# An antibody Fv against a CMP/dCMP-type deaminase domain

The target, a CMP/dCMP-type deaminase domain-containing protein from Actinomycetota: MSTAGRAPQRTDWDRYFLNLARETATRSNCVRRQHGSVIVKNRRIRSTGYNGPPSGHPHCSDGGCPRAQSETPSGWAYDACVAIHAEANAILYSSPEEREGATIYITGVPCFGCAKLIANSGIEEVVAEGETYGDWDRVYNFLLNSQVRVRLL

The starting antibody Fv: VH: EVQLVESGGALVQPGRSLRLSCAASGFTFEDANMHWVRQAPGKGLEWVSGIRVNGRTIGYADSVKGRFTISRDNAKNSLYLQVNSLRAEDTALYYCVKEGIYYDFLEKKEILDVYWGQGTLVTVSS VL: DIVMTQFPLSLPVTPGEPASISCRSSQSLHKRYWGNLLDWYLQKPGQSPQLLIYLASNRASGVPDRFSGSGSGTDFTLKISRVEAEDVGVYYCMQSLNGRTFGQGTRLEIK

Folding the sequences together gives this model.
Amino acid sequence: MSTAGRAPQRTDWDRYFLNLARETATRSNCVRRQHGSVIVKNRRIRSTGYNGPPSGHPHCSDGGCPRAQSETPSGWAYDACVAIHAEANAILYSSPEEREGATIYITGVPCFGCAKLIANSGIEEVVAEGETYGDWDRVYNFLLNSQVRVRLL
Amino acid sequence: EVQLVESGGALVQPGRSLRLSCAASGFTFEDANMHWVRQAPGKGLEWVSGIRVNGRTIGYADSVKGRFTISRDNAKNSLYLQVNSLRAEDTALYYCVKEGIYYDFLEKKEILDVYWGQGTLVTVSS
Amino acid sequence: DIVMTQFPLSLPVTPGEPASISCRSSQSLHKRYWGNLLDWYLQKPGQSPQLLIYLASNRASGVPDRFSGSGSGTDFTLKISRVEAEDVGVYYCMQSLNGRTFGQGTRLEIK
């Protein structure tokens, strides 16, 4: 009997979809941070998104983002940045039917504004990686109290 | 310390209305899900209504739909229940309930915290 | 509507003995990503209810180890390994899958 029956090592589903979110992030032109997101239902991608300015605005690398041109610490001056977050774009360009009961994978932890979008979107689970920030506990708990599961990998 | 103080309960005739209030303190009110639960004298517990942190997710028990309206005022740390077209079967002690789930990152588990007020008595009698 | 049925409705117990309370729902309480949305409450005489068990099997803060919850789907059990005098009161199960519904209550009394 041969040893040839050993199956190849396969990436688990969470790592697989986070890797796809990371690949999506490579399209971002943000000079501070590149983020990606994918919405998944029944093991199929339903939408993707990366952070970037609204359609028709200058890219961050072209001076279109005031935060990209400042030395403001990460997490500051959110209102000064014109870029739309990866998870917001993924939600925006998805249909309600495709995201109902879905999981959203994000290469960074969502801000409170994006958490509010997620809470009303029909998404039931967030899987994220990346650095947390000072108010993350409140955002995490807001999602839990909105019946959205949250897993950090 | 979490405190929930209900008020507005009274003795009223059938068909009348009341507005129940719950003044909250000792926690960030806007971060909590809130409920009204009632208990008729000598009877069990009955959930009446709930309102989540998003302010839009509202539920009612079938027995009160169309007659009762839950609301919250986060600026005043207050929960309300407008109770209209009262019936004898609405006679109960009405509890304000705070419900919150949080993740304990050190223990890596979800913790459910539930706090009940002392209740306000509504009596509906001819 | 989800109907919650408790057994027994009256439970006299000798101190130091175990006690078991059953709760059955008219439909499964399992929710994807959350598990079983079934909680247990105790209302001691003259007091507001207090949470004992949430999500079928997790003890709430400050609840003694003698209390345990188990079950899944439609059938759930609360067990007290050794009943103490302070355990007297009415026990309620509650579903939180769709709105909230309490069982009828089980009155636990010391013989």
């Amino acid at each position: 009997m041969s040893t040839a029956g050993r199956a190849p090592q396969r990436t688990d589903w969470d790592r697989y979809f986070l890797n796809l979110a990371r690949e999506t992030a490579t399209r971002s032109n943000c000079v501070r941070r590149q983020h990606g997101s994918v919405i998944v239902k029944n093991r199929r991608i339903r939408s993707t998104g990366y952070n970037g300015p609204p359609s028709g605005h200058p890219h961050c690398s072209d001076g279109g983002c005031p935060r990209a041109q400042s030395e403001t610490p990460s997490g500051w001056a959110y209102d000064a940045c014109v870029a739309i977050h990866a998870e917001a774009n993924a939600i925006l360009y998805s249909s309600p039917e495709e995201r109902e009961g879905a999981t959203i994978y994000i290469t960074g932890v969502p801000c409170f504004g994006c958490a509010k979008l997620i809470a009303n979107s029909g998404i039931e689970e967030v899987v994220a990686e990346g650095e947390t920030y000072g108010d993350w506990d409140r955002v995490y708990n807001f999602l839990l109290n909105s019946q959205v599961r949250v897993r950090l990998l | 310390e979490v405190q929930l103080v209900e008020s507005g309960g009274a003795l009223v005739q059938p068909g009348r209305s009341l507005r129940l209030s719950c003044a909250a303190s000792g926690f960030t009110f806007e971060d909590a899900n809130m409920h009204w639960v009632r208990q008729a004298p000598g009877k069990g517990l009955e959930w009446v209504s709930g309102i989540r942190v998003n302010g839009r997710t509202i539920g009612y028990a079938d027995s009160v739909k169309g007659r009762f309206t839950i609301s919250r005022d986060n600026a005043k740390n207050s929960l309300y229940l407008q109770v209209n077209s009262l019936r004898a079967e609405d006679t109960a002690l009405y509890y304000c309930v705070k419900e919150g789930i949080y993740y304990d990152f050190l223990e890596k588990k979800e913790i459910l915290d539930v706090y009940w007020g002392q209740g306000t008595l509504v009596t509906v009698s001819s | 509507d989800i109907v919650m049925t408790q057994f027994p409705l009256s439970l006299p117990v000798t101190p130091g003995e175990p006690a078991s309370i059953s709760c059955r729902s008219s439909q499964s309480l399992h929710k994807r990503y959350w598990g079983n949305l079934l909680d247990w409450y105790l209302q001691k005489p003259g007091q507001s209810p207090q949470l004992l068990i949430y999500l079928a099997s997790n003890r709430a803060s400050g609840v003694p180890d003698r209390f345990s919850g188990s079950g899944s789907g439609t059938d759930f059990t609360l067990k007290i390994s050794r009943v103490e005098a302070e355990d007297v009161g009415v026990y309620y199960c509650m579903q939180s899958l769709n709105g909230r519904t309490f069982g009828q209550g089980t009155r636990l009394e010391i013989k």

The site centred on a helical stretch of the target, from D137 to N145, together with nearby loop residues E124 and Q147 and strand residues E125 and R149. The heavy chain (HC) lay mainly along the helix, while the light chain (LC) covered the loops and strands. Numbering runs sequentially along each chain, and residues without an HC or LC label belong to the target.

All structures were modelled, and every gain, loss or preservation of binding was judged by computation, without measurement. Each trial was compared with the working design, the best one up to that point.

## The helical face

Trial 1 made the mutation HC R56Y in CDR-H2, where the arginine had only grazed N120. The predicted effect was neutral. The tyrosine found no steady contact, suggesting that neither charge nor a ring mattered much at this edge. The starting Fv remained the working design.

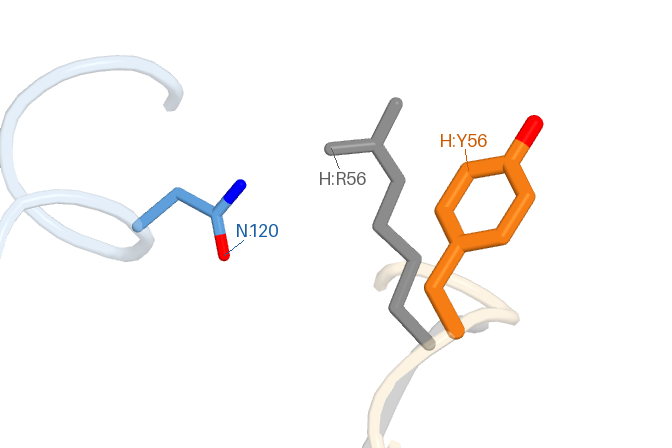
HC R56Y beside N120, with the old side chain in gray, the new one in orange and target residues in blue. These views use one predicted model apiece and draw its polar contacts as dashes; only those that persist from model to model count as bonds in the text.

Trial 2 combined HC D31N and HC Y103E. The aspartate, in CDR-H1, had lain against R138 and formed a salt bridge with it. The tyrosine, in CDR-H3, had rested on Y140, with its backbone hydrogen-bonded to N141. The predicted effect was strongly negative, and the pair was discarded. No reliable pose emerged. Removing a charge partner and exchanging a packing ring for a carboxylate could each have been costly, but their shares could not be separated.

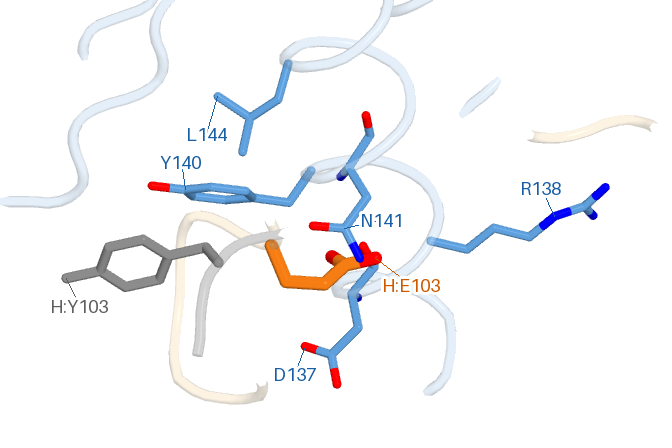
HC Y103E laid onto the earlier pose, with D137, R138, Y140, N141 and L144.

## The strands and the end of the helix

Trial 3 introduced LC Y33L in CDR-L1. The tyrosine had hydrogen-bonded to T103, packed against E124, E125 and R149, and made a backbone hydrogen bond to R149. Here the predicted effect was positive, and the variant became the working design. Leucine kept everything except the T103 bond, while HC E110 gained contact with L144. A smaller aliphatic group may have sat more easily against the carbon stems of these charged residues.

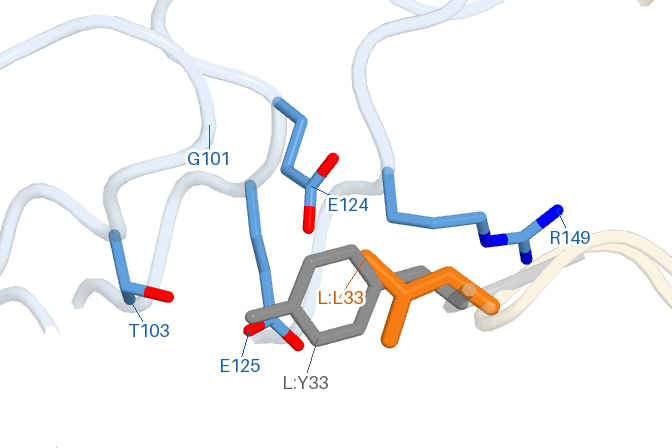
LC Y33L among G101, T103, E124, E125 and R149.

In trial 4, HC G100N added a side chain at a CDR-H3 position that had just brushed N145. The predicted effect was neutral, so the glycine stayed. Asparagine was equally marginal in its contact, and a new hydrogen bond from HC R52 to the N145 backbone brought no evident benefit.

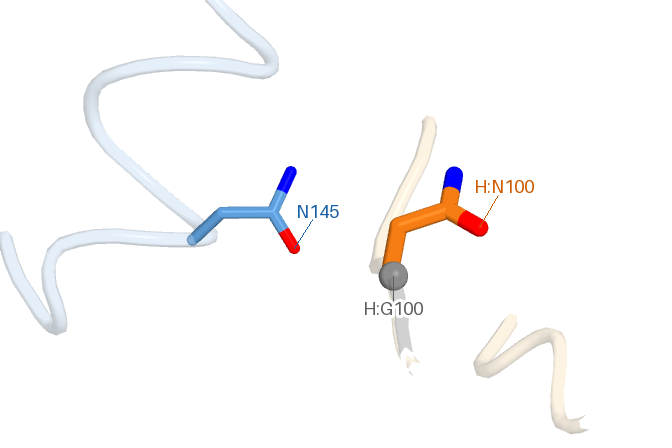
HC G100N next to N145.

Trial 5 paired HC I101L with LC R32F. The isoleucine, in CDR-H3, had packed against L144 and bonded through its backbone to N145; the arginine, in CDR-L1, had formed a salt bridge with E124. Together they had a negative predicted effect and were dropped. Leucine preserved the isoleucine's contacts, but phenylalanine made no lasting ones, and LC L33 lost its packing on E124. Losing the positive charge beside E124 was the likelier cause, although neither mutation was tested alone.

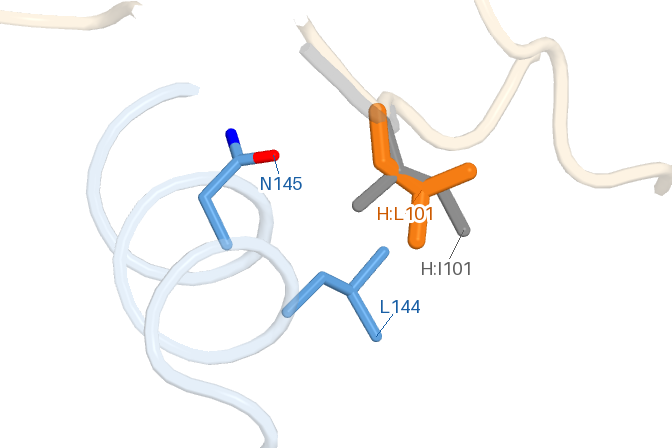
HC I101L with L144 and N145.

## Aromatic side chains around Y140, N141 and L144

Trial 6 removed a hydroxyl with HC Y103F, at the residue that packed on Y140 and bonded through its backbone to N141. The predicted effect was neutral, and tyrosine was retained. Phenylalanine reproduced both interactions, so the hydroxyl appeared dispensable.

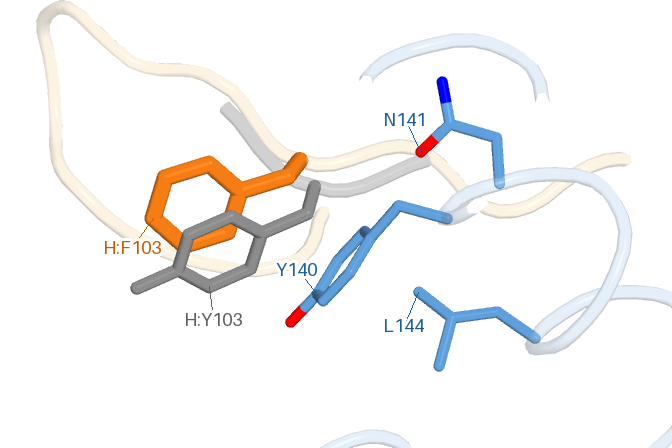
HC Y103F with Y140, N141 and L144.

Its neighbour was changed in trial 7 by HC Y102H. In the working design this tyrosine had only skimmed N141 and L144. Again the predicted effect was neutral, and nothing was carried forward. Histidine kept a faint contact with N141, consistent with a ring that contributed little.

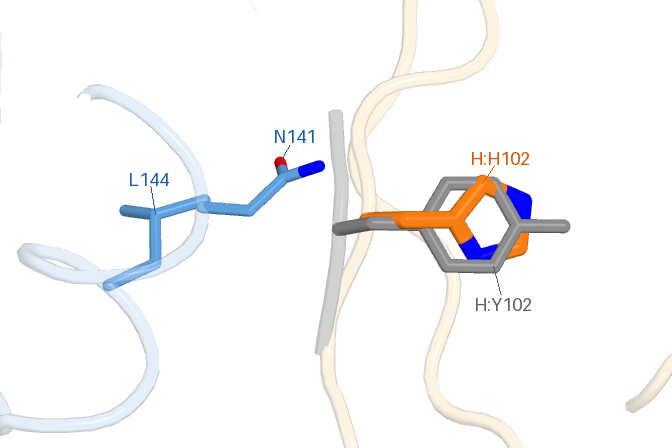
HC Y102H near N141 and L144.

Trial 8 joined HC G100K to LC W34H. The glycine had scarcely reached N145, whereas the tryptophan, in CDR-L1, had spread across L144, Q147, V148 and R149. The predicted effect proved strongly negative, and both were rejected. The complex could not be modelled with confidence. A small polar ring probably could not replace the broad indole surface, but a long, charged lysine in place of glycine might also have disturbed CDR-H3.

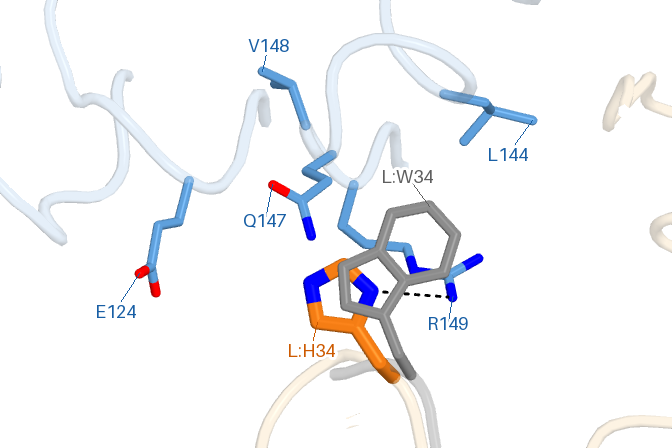
LC W34H with E124, L144, Q147, V148 and R149.

Trial 9 tested HC Y103L with LC W34Y, altering the ring that lay on Y140 and the indole that spanned L144 and Q147 through R149. This pair had a large negative predicted effect and was set aside. There was no dependable pose to inspect. Both mutations shrank packing groups, which may have weakened the helix and strand contacts at once.

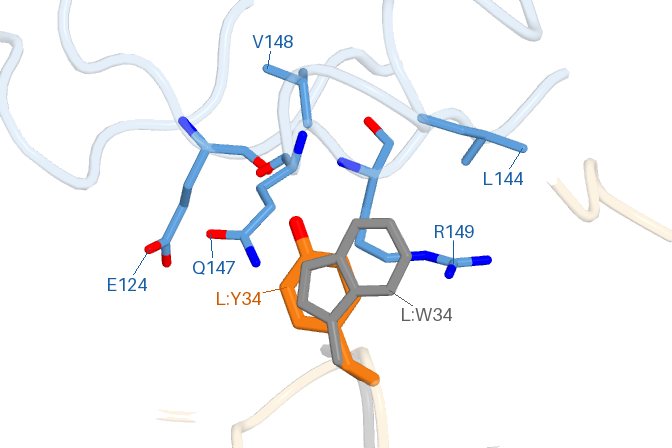
LC W34Y laid onto the earlier pose, with E124, L144, Q147, V148 and R149.

## The patch between L144 and R149

Trial 10 brought together HC I101L and HC E110I, both in CDR-H3. The isoleucine had touched L144 and made a backbone hydrogen bond to N145; the glutamate had touched L144 and formed a salt bridge with R149. The predicted effect was positive, and both mutations entered the working design.

HC L101 kept the backbone bond and packed on N145 as well as L144. HC I110 lay against L144 and R149, while LC W34 lost its contact with V148. Covering L144 and the stem of R149 with hydrocarbon may have been worth more than the salt bridge, since a carboxylate is costly to strip of water. Neither mutation could be credited alone. Their success did, however, strengthen the suspicion that LC R32F had caused the loss in trial 5.

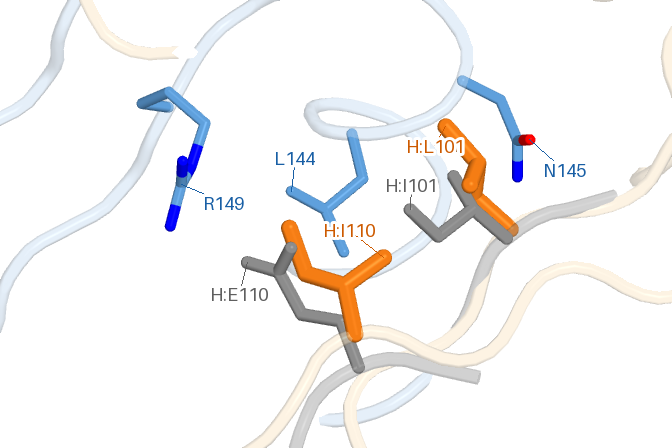
HC I101L and HC E110I with L144, N145 and R149.

Trial 11 made the reversion LC L33Y, where leucine had been packing on E124, E125 and R149 and bonding to R149 through its backbone. The predicted effect was negative, so leucine stayed. Tyrosine kept those contacts and recovered its hydrogen bond to T103. Leucine had thus been preferred in two backgrounds, and the extra bond apparently did not repay the cost of accommodating the ring.

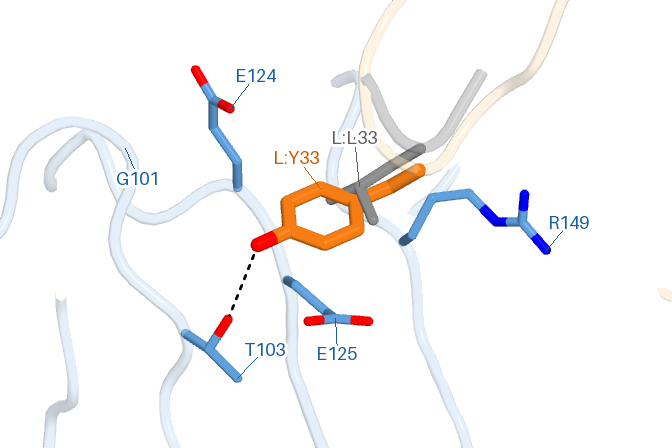
LC L33Y among G101, T103, E124, E125 and R149.

## CDR-H2 and the helix contacts

Trial 12 placed HC T57Y at a CDR-H2 position with no persistent target contact. The predicted effect was neutral and the working design was unchanged. Even the larger tyrosine failed to engage, so this position probably lay outside the useful interface.

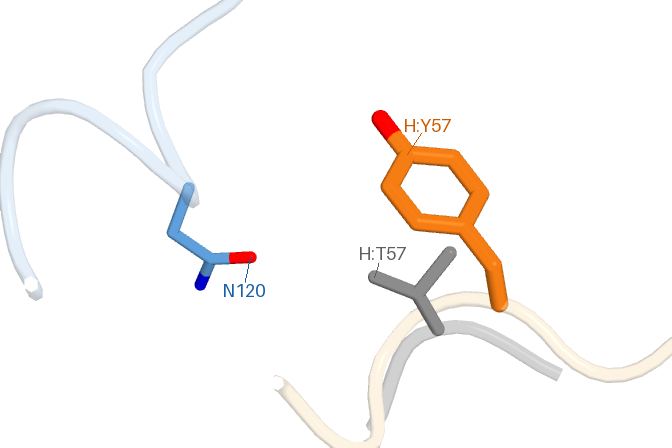
HC T57Y and N120.

In trial 13, HC N54Q lengthened a CDR-H2 side chain that had hydrogen-bonded to N120. With a neutral predicted effect, it was not adopted. Glutamine gave up that bond and settled against F142, while HC V53 lost its packing on N145. The gains and losses seemed to balance.

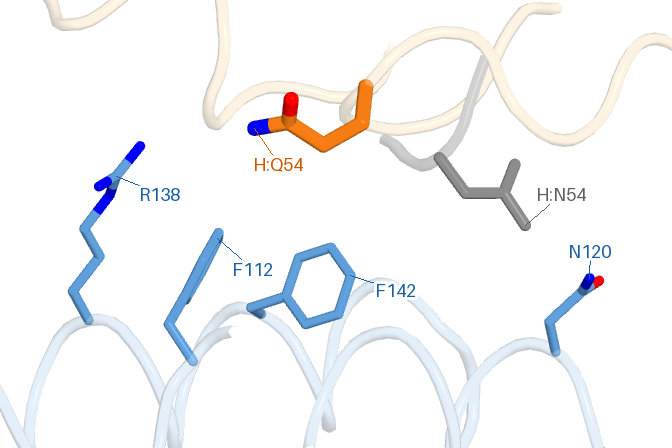
HC N54Q with F112, N120, R138 and F142.

Trial 14 combined HC R52S and HC Y103L. The arginine, in CDR-H2, had both packed against Q147 and hydrogen-bonded to it, while the tyrosine had engaged Y140 and N141. The predicted effect was negative, and neither was kept. Serine, presumably too short, made no steady contact. Leucine preserved the Y140 packing and the backbone bond to N141, but HC F105 no longer packed on Y140. Either mutation could have contributed. Because HC L103 was compatible with a pose here, LC W34Y became the stronger suspect in trial 9, though the backgrounds differed.

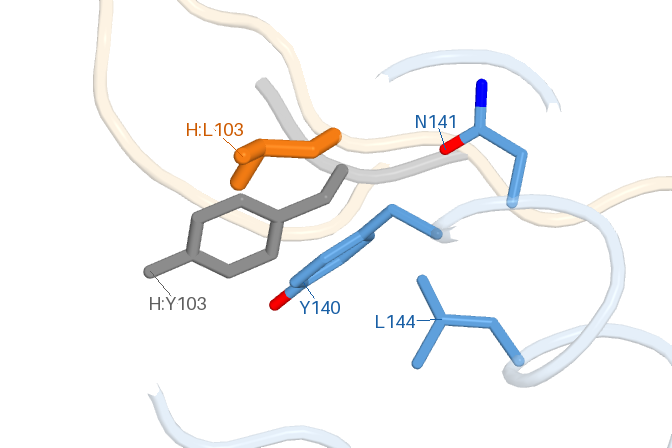
HC Y103L with Y140, N141 and L144.

## R138 and the CDR-H3 surface

Trial 15 applied HC D31E to the aspartate that packed on R138 and paired with its charge. The predicted effect was neutral, leaving aspartate in place. Glutamate maintained both interactions, suggesting that the flexible arginine could accept an acid of either length.

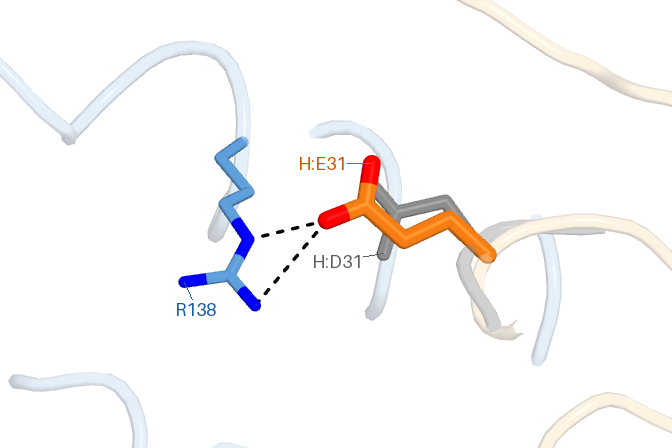
HC D31E facing R138.

Trial 16 examined HC Y102F, at a tyrosine that now packed against N141. Its predicted effect was also neutral, and tyrosine remained. Phenylalanine packed in the same way, so this hydroxyl too appeared unnecessary.

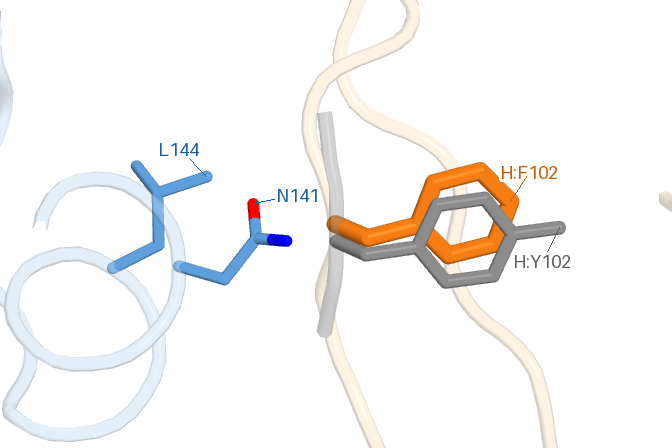
HC Y102F near N141 and L144.

Trial 17 coupled HC Y102W with HC I110R. The tyrosine had rested on N141, and the isoleucine on L144 and R149. The predicted effect was strongly negative, and the working design stood. No convincing pose was obtained. Arginine would have placed a positive charge beside R149 and over nonpolar L144, a plausible source of trouble, although crowding by the tryptophan could not be excluded.

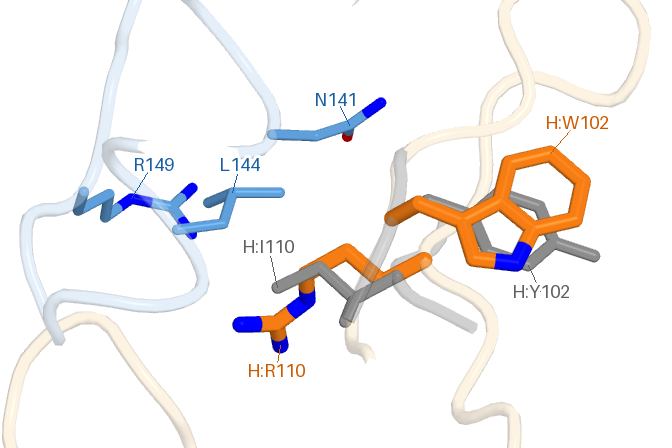
HC I110R and HC Y102W with N141, L144 and R149.

## What the site asked of a binder

The best design was that of trial 10, carrying LC Y33L, HC I101L and HC E110I: VH: EVQLVESGGALVQPGRSLRLSCAASGFTFEDANMHWVRQAPGKGLEWVSGIRVNGRTIGYADSVKGRFTISRDNAKNSLYLQVNSLRAEDTALYYCVKEGLYYDFLEKKIILDVYWGQGTLVTVSS VL: DIVMTQFPLSLPVTPGEPASISCRSSQSLHKRLWGNLLDWYLQKPGQSPQLLIYLASNRASGVPDRFSGSGSGTDFTLKISRVEAEDVGVYYCMQSLNGRTFGQGTRLEIK

Relative to the starting Fv, the combined predicted effect on binding was large and positive. Confidence in the modelled interface was moderate.

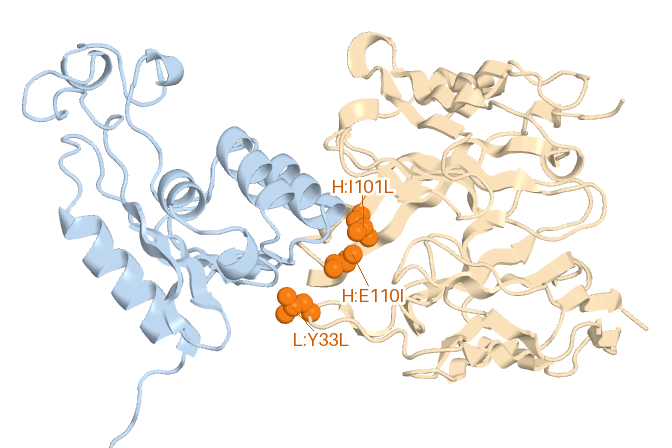
The whole final complex, with the target in pale blue, the binder in pale orange and the side chains that differ from the start as orange spheres.

The predictions favored aliphatic packing around L144 and R149: leucine at LC 33, and leucine at HC 101 together with isoleucine at HC 110. They also favored keeping the broad tryptophan at LC 34 and a ring at HC 103, either tyrosine or phenylalanine, against Y140. Backbone hydrogen bonds from HC 101, HC 103 and LC 33 survived several side-chain changes.

Around this core, the favored designs kept an acid at HC 31 for R138, arginine at HC 52 for Q147 and arginine at LC 32 for E124. HC 54, 56 and 57 accepted the mutations tried without gain, as did HC 102 with histidine or phenylalanine.

The predictions argued most directly against tyrosine at LC 33. On the weaker evidence of paired mutations, they also discouraged shrinking LC W34, removing those three polar partners, putting positive charge at HC 100 or HC 110, placing an acid at HC 103, and enlarging HC 102 to tryptophan.